Target, a bacterial UBC core domain-containing protein (possibly just one domain of it): MSLLPSADRRYLAGRGLEYREVTDGAQRGVILTGFRLPSAKYQVDAASILILLPSGYPDVAPDMFYALPWLQLVPAQRYPKAADQPVQFEGHRWQRWSRHNTSWRPGVDGLSTMLKRVEQALLEAA

Starting binder, a 93-residue minibinder: SKMSEEEKEKLRKKIEEQIEKIIKNPKNEELHDEFLRLAVKANQSSAEVALEIFRKYGSDPALIEDVNIHQAAVEAVKKGMSIDEAVKYGRKQ

Co-folded model of the target and the binder:
């Protein structure tokens, strides 16, 4: 049984994004695989991006996103601000990207909204 | 301190050969340990070589954990650990 609303599945398919729906105990989420990163900004060119789905999603917003492997800024070789804490998921320690978002519109927002926020955070990180 | 371009190319090729071994046998921990020792040595000698390797190969499923271990091992070496100890330390993180 899918964890995602139909609109989210259509969005991911329309963008041609590779993903899988995942669970680990009570935590449920989606992992985007081979997610392309901003050119020359990080020590890798692609990563897995985990978005955990809160109870009540899509009416309740996902809060943070998580990267595997952990992403370091280049040439500094350090983690971005607010991206230096772990979360355990699916047998791995994922890099938590703590980003604040105070607006979410039930019935409108979903993974399209969240992925734009992920992309902006990856682009703007310092 | 700095490696010649010829020395960088030899190191790059050596690391790439080790990665090919890992891809053929991804669960063999000894292959990963040798890769990690080479990558940590590369980072000490030429951060450019280490970066090129991870940009090309670091998203491969067989190497995802190695990227994280390498990051921790590099920091441990900076604090005075030998490379062998730093790789072991990095695996625990």
């Amino acid at each position: 049984m899918s964890l995602l609303p139909s609109a989210d599945r259509r969005y991911l398919a329309g963008r041609g994004l590779e993903y899988r729906e995942v669970t680990d105990g009570a935590q449920r989420g989606v992992i985007l695989t081979g997610f392309r990163l901003p050119s020359a900004k990080y020590q890798v060119d692609a990563a897995s991006i985990l978005i955990l789905l809160p109870s009540g999603y899509p009416d309740v917003a996902p809060d943070m996103f998580y990267a595997l492997p952990w992403l370091q800024l280049v040439p500094a070789q350090r983690y971005p601000k607010a991206a230096d804490q772990p979360v355990q998921f699916e047998g791995h320690r994922w890099q938590r990207w703590s980003r604040h978002n105070t607006s979410w519109r039930p019935g409108v927002d979903g993974l399209s909204t969240m992925l734009k926020r992920v992309e902006q955070a990856l682009l703007e990180a310092a | 301190s700095k490696m010649s371009e010829e020395e960088k190319e030899k190191l790059r090729k050596k690391i790439e050969e080790q990665i090919e071994k890992i891809i053929k046998n991804p669960k063999n921990e000894e292959l990963h340990d040798e890769f990690l020792r080479l990558a940590v040595k590369a980072n000490q000698s030429s951060a450019e070589v280490a970066l090129e390797i991870f940009r090309k190969y670091g998203s491969d499923p067989a190497l995802i954990e190695d990227v994280n271990i390498h990051q921790a091992a590099v920091e441990a070496v900076k604090k005075g650990m030998s490379i062998d100890e730093a790789v072991k330390y990095g695996r625990k993180q």

The site on the target consisted mostly of loops, including A40 to A46, P69, W70, Q72, V74, Q77 and Y79, with L68, H92 and R93 contributed by strands. The binder met it chiefly through helices 3 and 4 and the loop between them.

All structures and binding outcomes here were computed, and none was measured. Each mutant carried swaps in the binder and was compared with the current lead, initially the starting design. Swaps were kept only when a mutant became the lead.

## Mutant 1

R55S/E65P/V67S changed three contact residues. Binder R55 had hydrogen-bonded to the backbone of target A40 and Y42, E65 to target H92, and V67 had rested on target P69. The mutant scored far below the current lead and could not be placed reliably on the target. Serine probably lacked arginine's reach, and proline may have distorted helix 4.

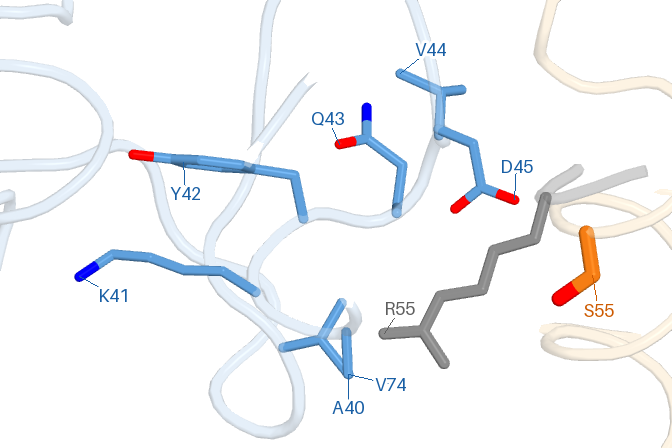
R55S laid onto the lead's pose near target A40, Y42 and D45, with the old side chain gray, the new one orange and target residues blue. Each close-up shows one of several predicted models, with close polar atoms joined by dashes; some don't hold up in repeat predictions, and the text doesn't count them.

## Mutant 2

R55Q/S59Q altered that arginine and a loop serine lying against target A46. The calculation strongly disfavored the pair, leaving the binding geometry uncertain. Glutamine can donate hydrogen bonds, but it is shorter than arginine and uncharged, which may matter beside target D45.

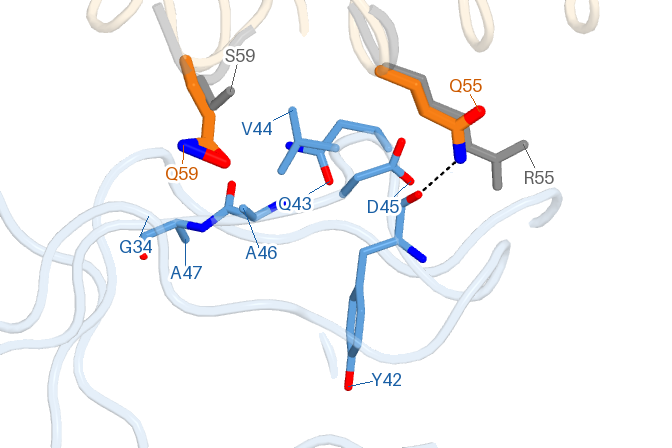
R55Q and S59Q near target Y42, D45 and A46.

## Mutant 3

In N43D/F54Y/Q93L, binder N43 had hydrogen-bonded to target Q77, F54 had grazed target Q43 and V44, and Q93 had bonded through its backbone to target R93. This mutant underperformed in silico, with no dependable pose. Aspartate lacks asparagine's hydrogen-bond donor, one possible cause among three changes.

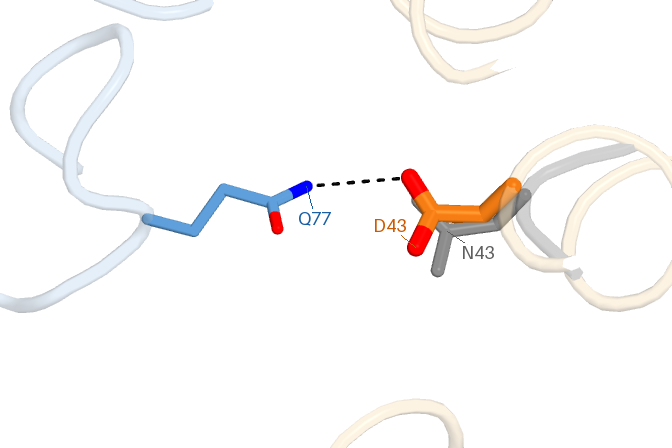
N43D beside target Q77.

## Mutant 4

F54P/E65D replaced the lightly touching phenylalanine and the glutamate bonded to target H92. It scored below the current lead, and its contacts were unresolved. Proline could have disrupted helix 3, while aspartate keeps glutamate's charge but shortens its reach.

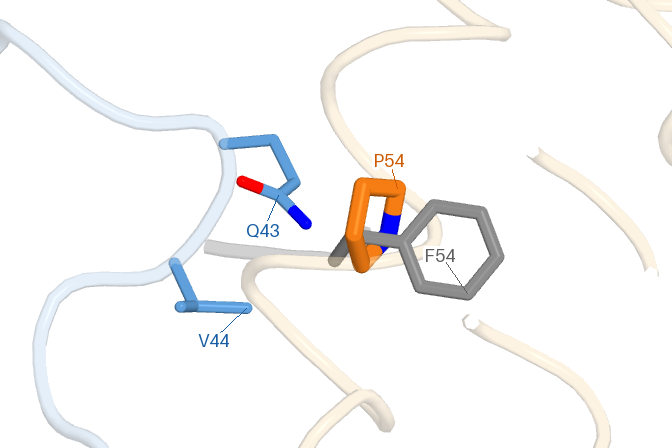
F54P near target Q43 and V44.

## Mutant 5

L51M/S59F/I64V changed three packing residues: binder L51 lay on target Q43, S59 on target A46, and I64 on target L68 and P69. The modelled interface deteriorated, and no clear arrangement emerged. Phenylalanine may have crowded the loop, or valine may have covered the nonpolar patch less fully.

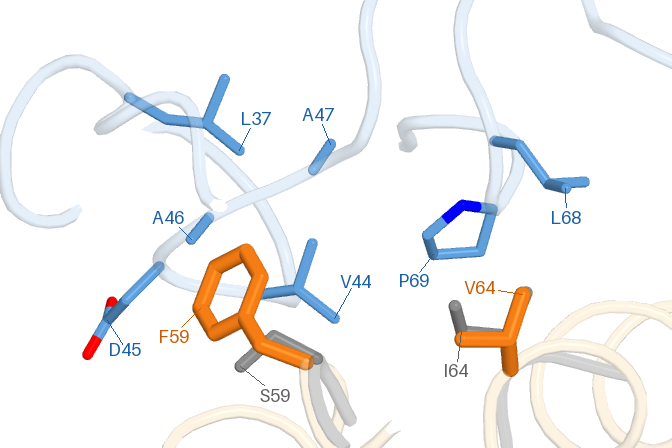
I64V and S59F laid onto the lead's pose near target A46, L68 and P69.

## Mutant 6

L51Q/V67D put polar groups where the binder had packed against target Q43 and P69. The result fell far below the current lead, without a trustworthy pose. Burying aspartate's charge against a proline ring would be costly, though L51Q may have contributed.

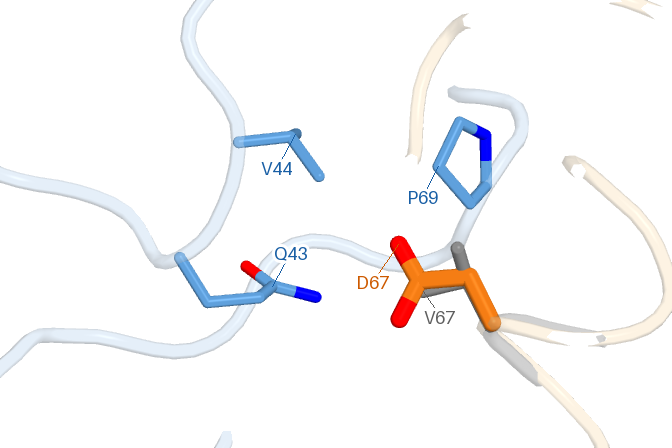
V67D laid onto the lead's pose near target Q43, V44 and P69.

## Mutant 7

V67I/Q71M altered the valine on target P69 and a glutamine that hydrogen-bonded to target Y79 and the W70 backbone. The calculation disfavored it and left its placement in doubt. Methionine cannot reproduce an amide's hydrogen bonding, a likelier cost than isoleucine's extra carbon.

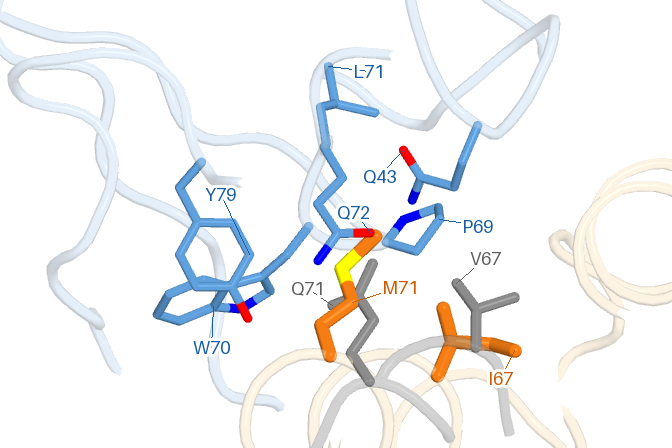
Q71M and V67I near target P69, W70 and Y79.

## Mutant 8

L51V/R55F changed both helix 3 residues that engaged the target's A40 to D45 stretch. It underperformed by a wide margin in silico, yielding no reliable complex. An aromatic ring offers bulk but no hydrogen-bond donors, so the target backbone there probably went unsatisfied.

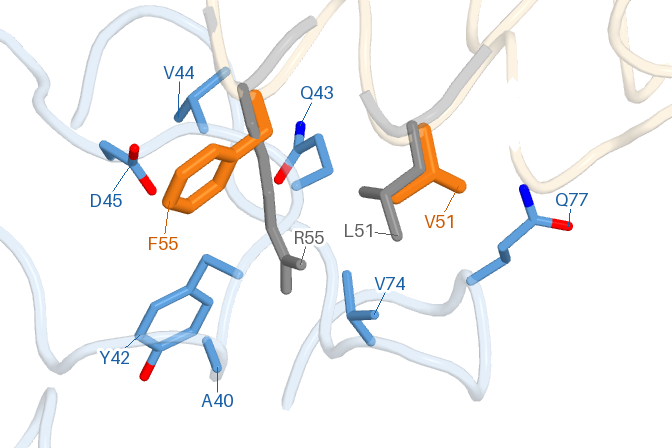
R55F and L51V laid onto the lead's pose near target A40, Y42, Q43 and D45.

## Mutant 9

L51S/E65M/N68Q replaced the partners of target Q43 and H92, along with binder N68, which touched target P69 and bonded to the W70 backbone. The mutant scored below the current lead, with its pose unsettled. Lost packing, a lost histidine bond or an overlong amide could each explain this.

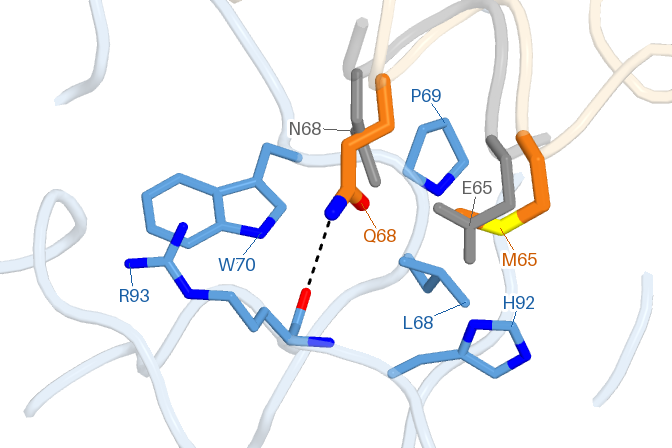
N68Q and E65M near target P69, W70 and H92.

## Mutant 10

N43V/I64Q/N68K changed the binder's contacts with target Q77, L68/P69 and W70, respectively. The modelled interface deteriorated sharply, and the binder found no convincing position. Glutamine probably suited the nonpolar patch poorly, and lysine may have brought positive charge near target R93.

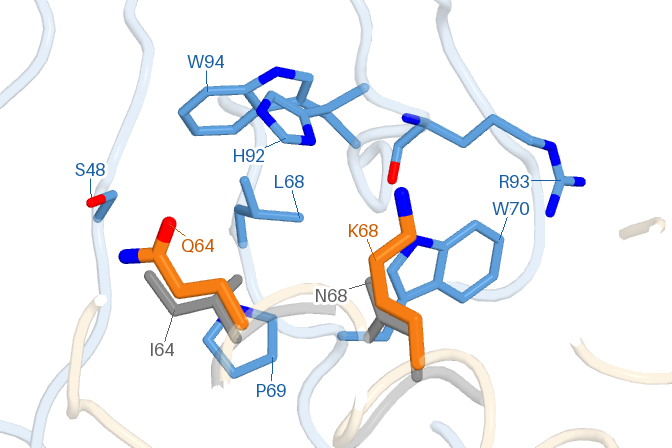
N68K and I64Q laid onto the lead's pose near target L68, P69, W70 and R93.

## Mutant 11

F54Q/I64G replaced two hydrophobic residues, one brushing target Q43 and V44, the other covering target L68 and P69. It underperformed in silico and gave no interpretable contacts. Glycine has no side chain to pack and tends to loosen helices, either of which might have hurt.

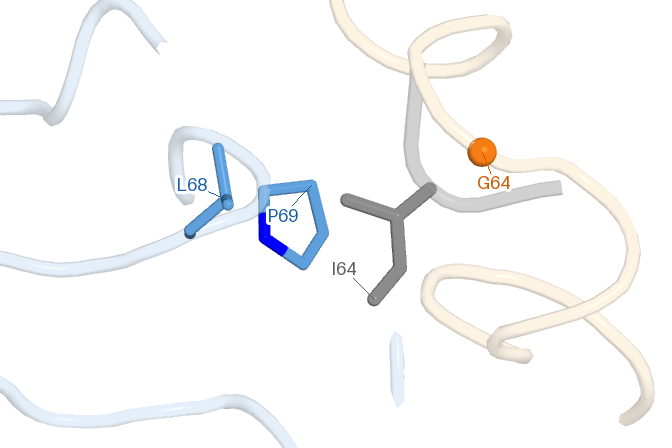
I64G laid onto the lead's pose near target L68 and P69.

## Mutant 12

I64L/E65N altered neighbors facing target L68, P69 and H92. The calculation disfavored the pair, and the docking remained ambiguous. Leucine is as hydrophobic as isoleucine, so its different branching, or asparagine's shorter and neutral side chain, may have been responsible.

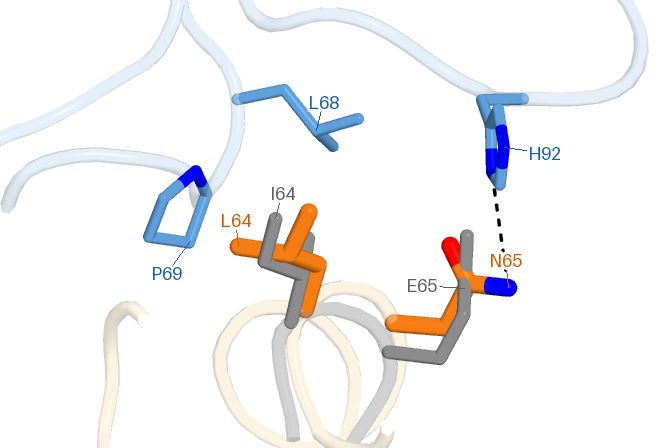
I64L and E65N near target L68, P69 and H92.

## Mutant 13

R55S/G58W/E65S changed the hydrogen-bonding arginine and glutamate, plus a loop glycine that just reached target V44 and P69. It scored well below the current lead, with no secure placement. Both serines were probably too short to keep the bonds, and tryptophan may not have fitted.

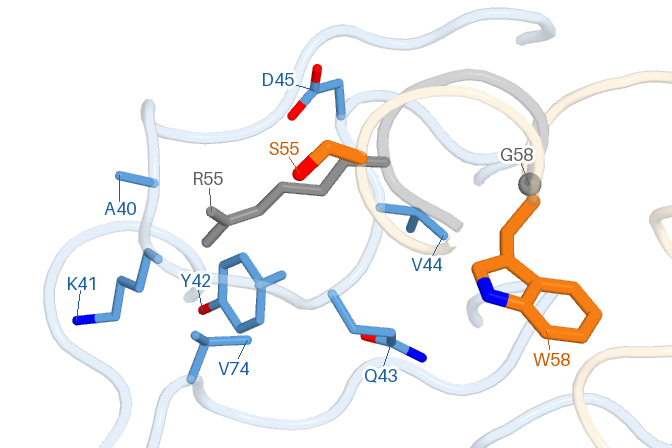
R55S and G58W laid onto the lead's pose near target A40, Y42, V44 and D45.

## Mutant 14

L51N/R55L/S59L swapped three residues lining the target's A40 to A46 loop. The mutant was heavily disfavored by the calculation, and its orientation was uncertain. Leucine could mimic arginine's greasy stem but not its tip, again suggesting that packing alone was insufficient at position 55.

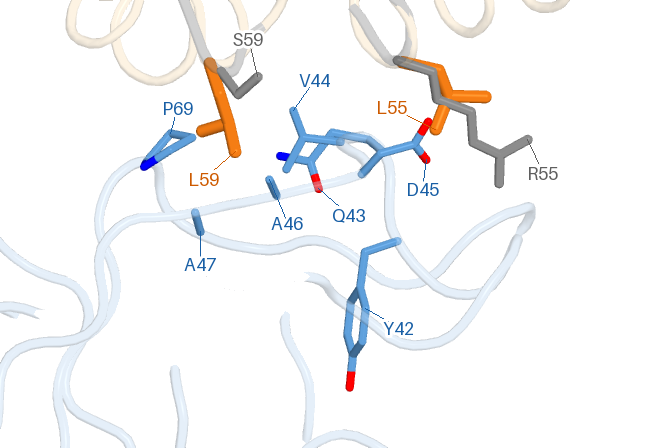
R55L and S59L laid onto the lead's pose near target Y42, D45 and A46.

## Mutant 15

N68T/Q71N changed two helix 4 amides that bonded to the backbone of target W70. Binder N68 had also touched target P69, and Q71 had engaged target Q72 and Y79. The mutant scored far above the current lead and replaced it.

Binder T68 kept the bond and packing to target W70 but left P69. N71 retained the glutamine's contacts and added a hydrogen bond to target Q43. Compact polar side chains may have let the helix settle better, with N71 bridging separate target loops, although neither swap was tested alone.

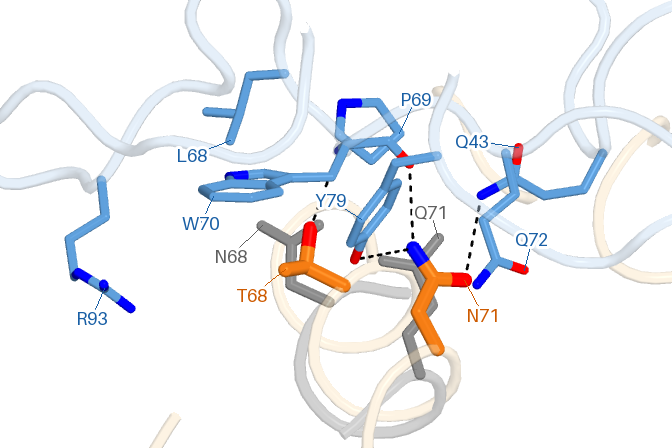
Q71N and N68T near target Q43, W70, Q72 and Y79.

## Mutant 16

R55A/S59A trimmed two side chains to methyl groups. In the current lead, R55 made its backbone bonds plus a salt bridge to target D45, and S59 touched target A46. The modelled interface deteriorated greatly, leaving no credible pose. Alanine adds no bulk, so lost interactions seemed a likelier cause than crowding.

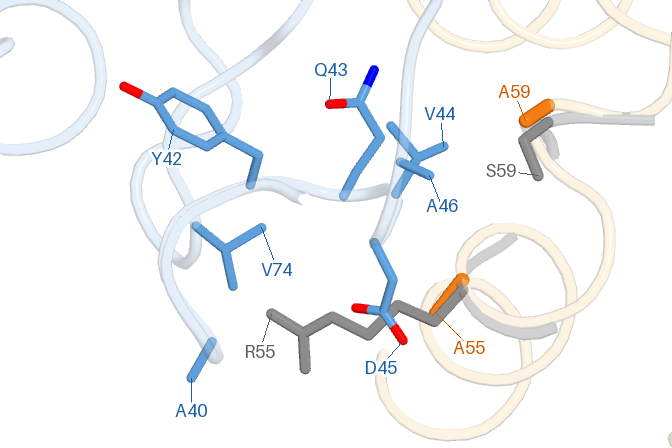
R55A and S59A laid onto the lead's pose near target A40, Y42, D45 and A46.

## Mutant 17

I19V/H70Y changed residues in binder helices 1 and 4, neither in steady contact with the target. It outperformed the current lead in silico and took its place.

Binder V19 stayed uninvolved, while Y70 skimmed target Q43 and Q77. Elsewhere, F54 gained packing on target Q43, and S59 bonded to the backbone of target A46. V67 lost its packing on target Q43 and V44, and T68 its bond to target W70. A small shift in seating was plausible, but these mixed changes did not clearly explain the gain.

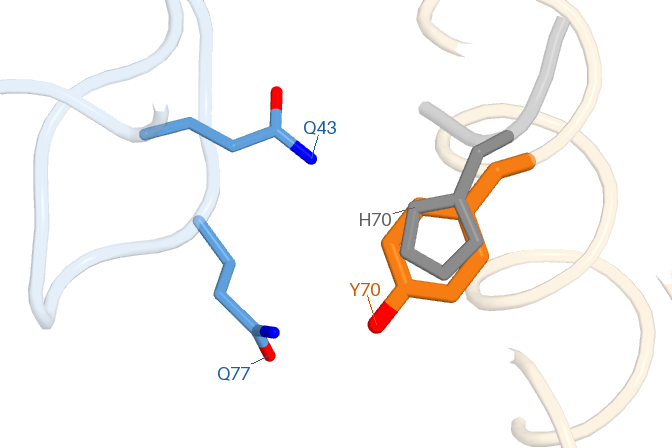
H70Y near target Q43 and Q77.

## Mutant 18

E6K/F35Y/A39L altered helices 1 and 2 at positions with no lasting target contact. The calculation favored this mutant, which became the current lead.

The new residues made no steady contacts either, yet binder E65 regained packing on target H92, and T68 recovered its bond to the backbone of target W70. Any effect was presumably indirect, perhaps through the binder's own fold, and no single swap could be credited.

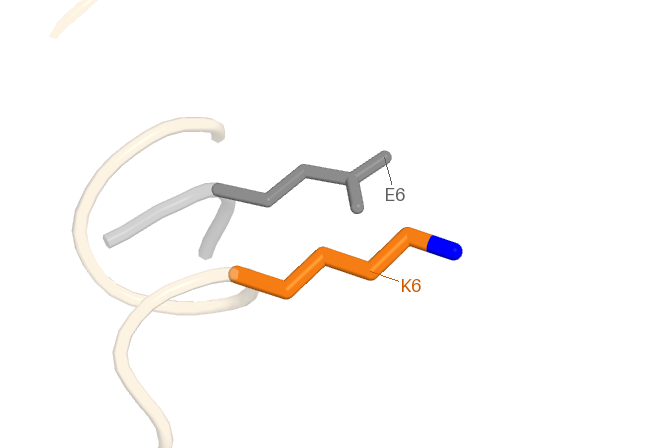
E6K, with no target residue close enough to be drawn.

## Mutant 19

S59P/E65S replaced the serine now bonded to the backbone of target A46 and the glutamate bonded to target H92. It scored far below the current lead and could not be positioned with confidence. Proline cannot donate a hydrogen bond and restricts the loop, while serine probably fell short of the histidine.

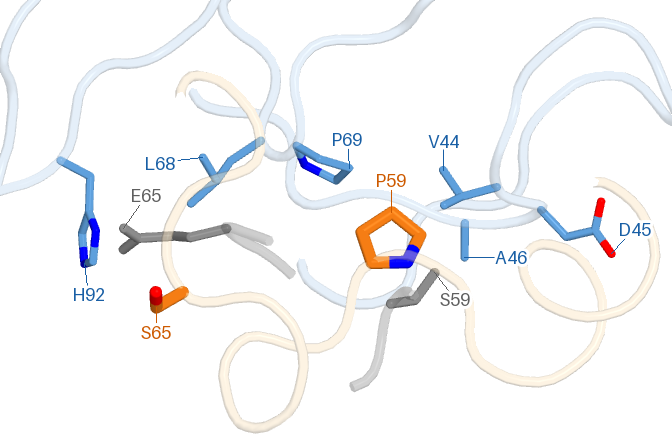
S59P and E65S laid onto the lead's pose near target A46 and H92.

## What the predictions favor

The best design was mutant 18, carrying E6K/I19V/F35Y/A39L/N68T/H70Y/Q71N. It scored far above the start, with a confidently modelled interface.

Final binder: SKMSEKEKEKLRKKIEEQVEKIIKNPKNEELHDEYLRLLVKANQSSAEVALEIFRKYGSDPALIEDVTIYNAAVEAVKKGMSIDEAVKYGRKQ

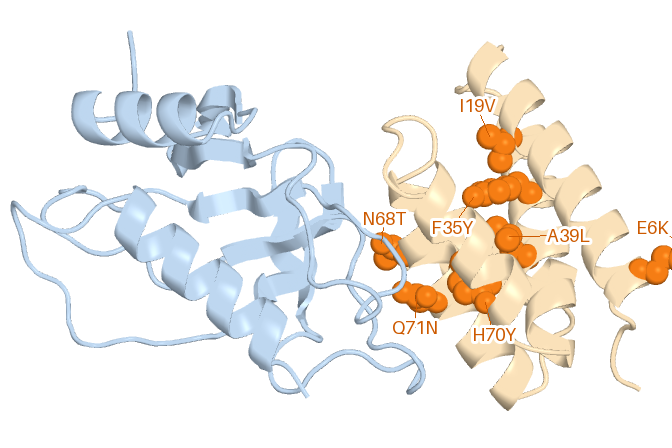
The final complex, with the target pale blue, the binder pale orange and side chains that differ from the start as orange spheres.

Because swaps always came in groups, preferences at single positions remained inferences. The predictions favored arginine at binder position 55, bonding to the backbone of target A40 and Y42 beside D45; every mutant lacking it fell sharply. They also favored compact polar residues on helix 4, with T68 bonding to the backbone of target W70 and N71 linking target Q43 and Y79.

Around these, the favored binder kept hydrophobic packing: L51 and F54 on target Q43, I64 on target L68 and P69, and V67 on target P69. Its other polar contacts were a small S59 at target A46, a long acidic E65 at target H92, N43 at target Q77 and the Q93 backbone at target R93.

The calculations argued against polar or charged groups at the hydrophobic positions, prolines in the contact helices or their connecting loop, bulk at positions 58 and 59, and replacing the side chains at 55 and 65.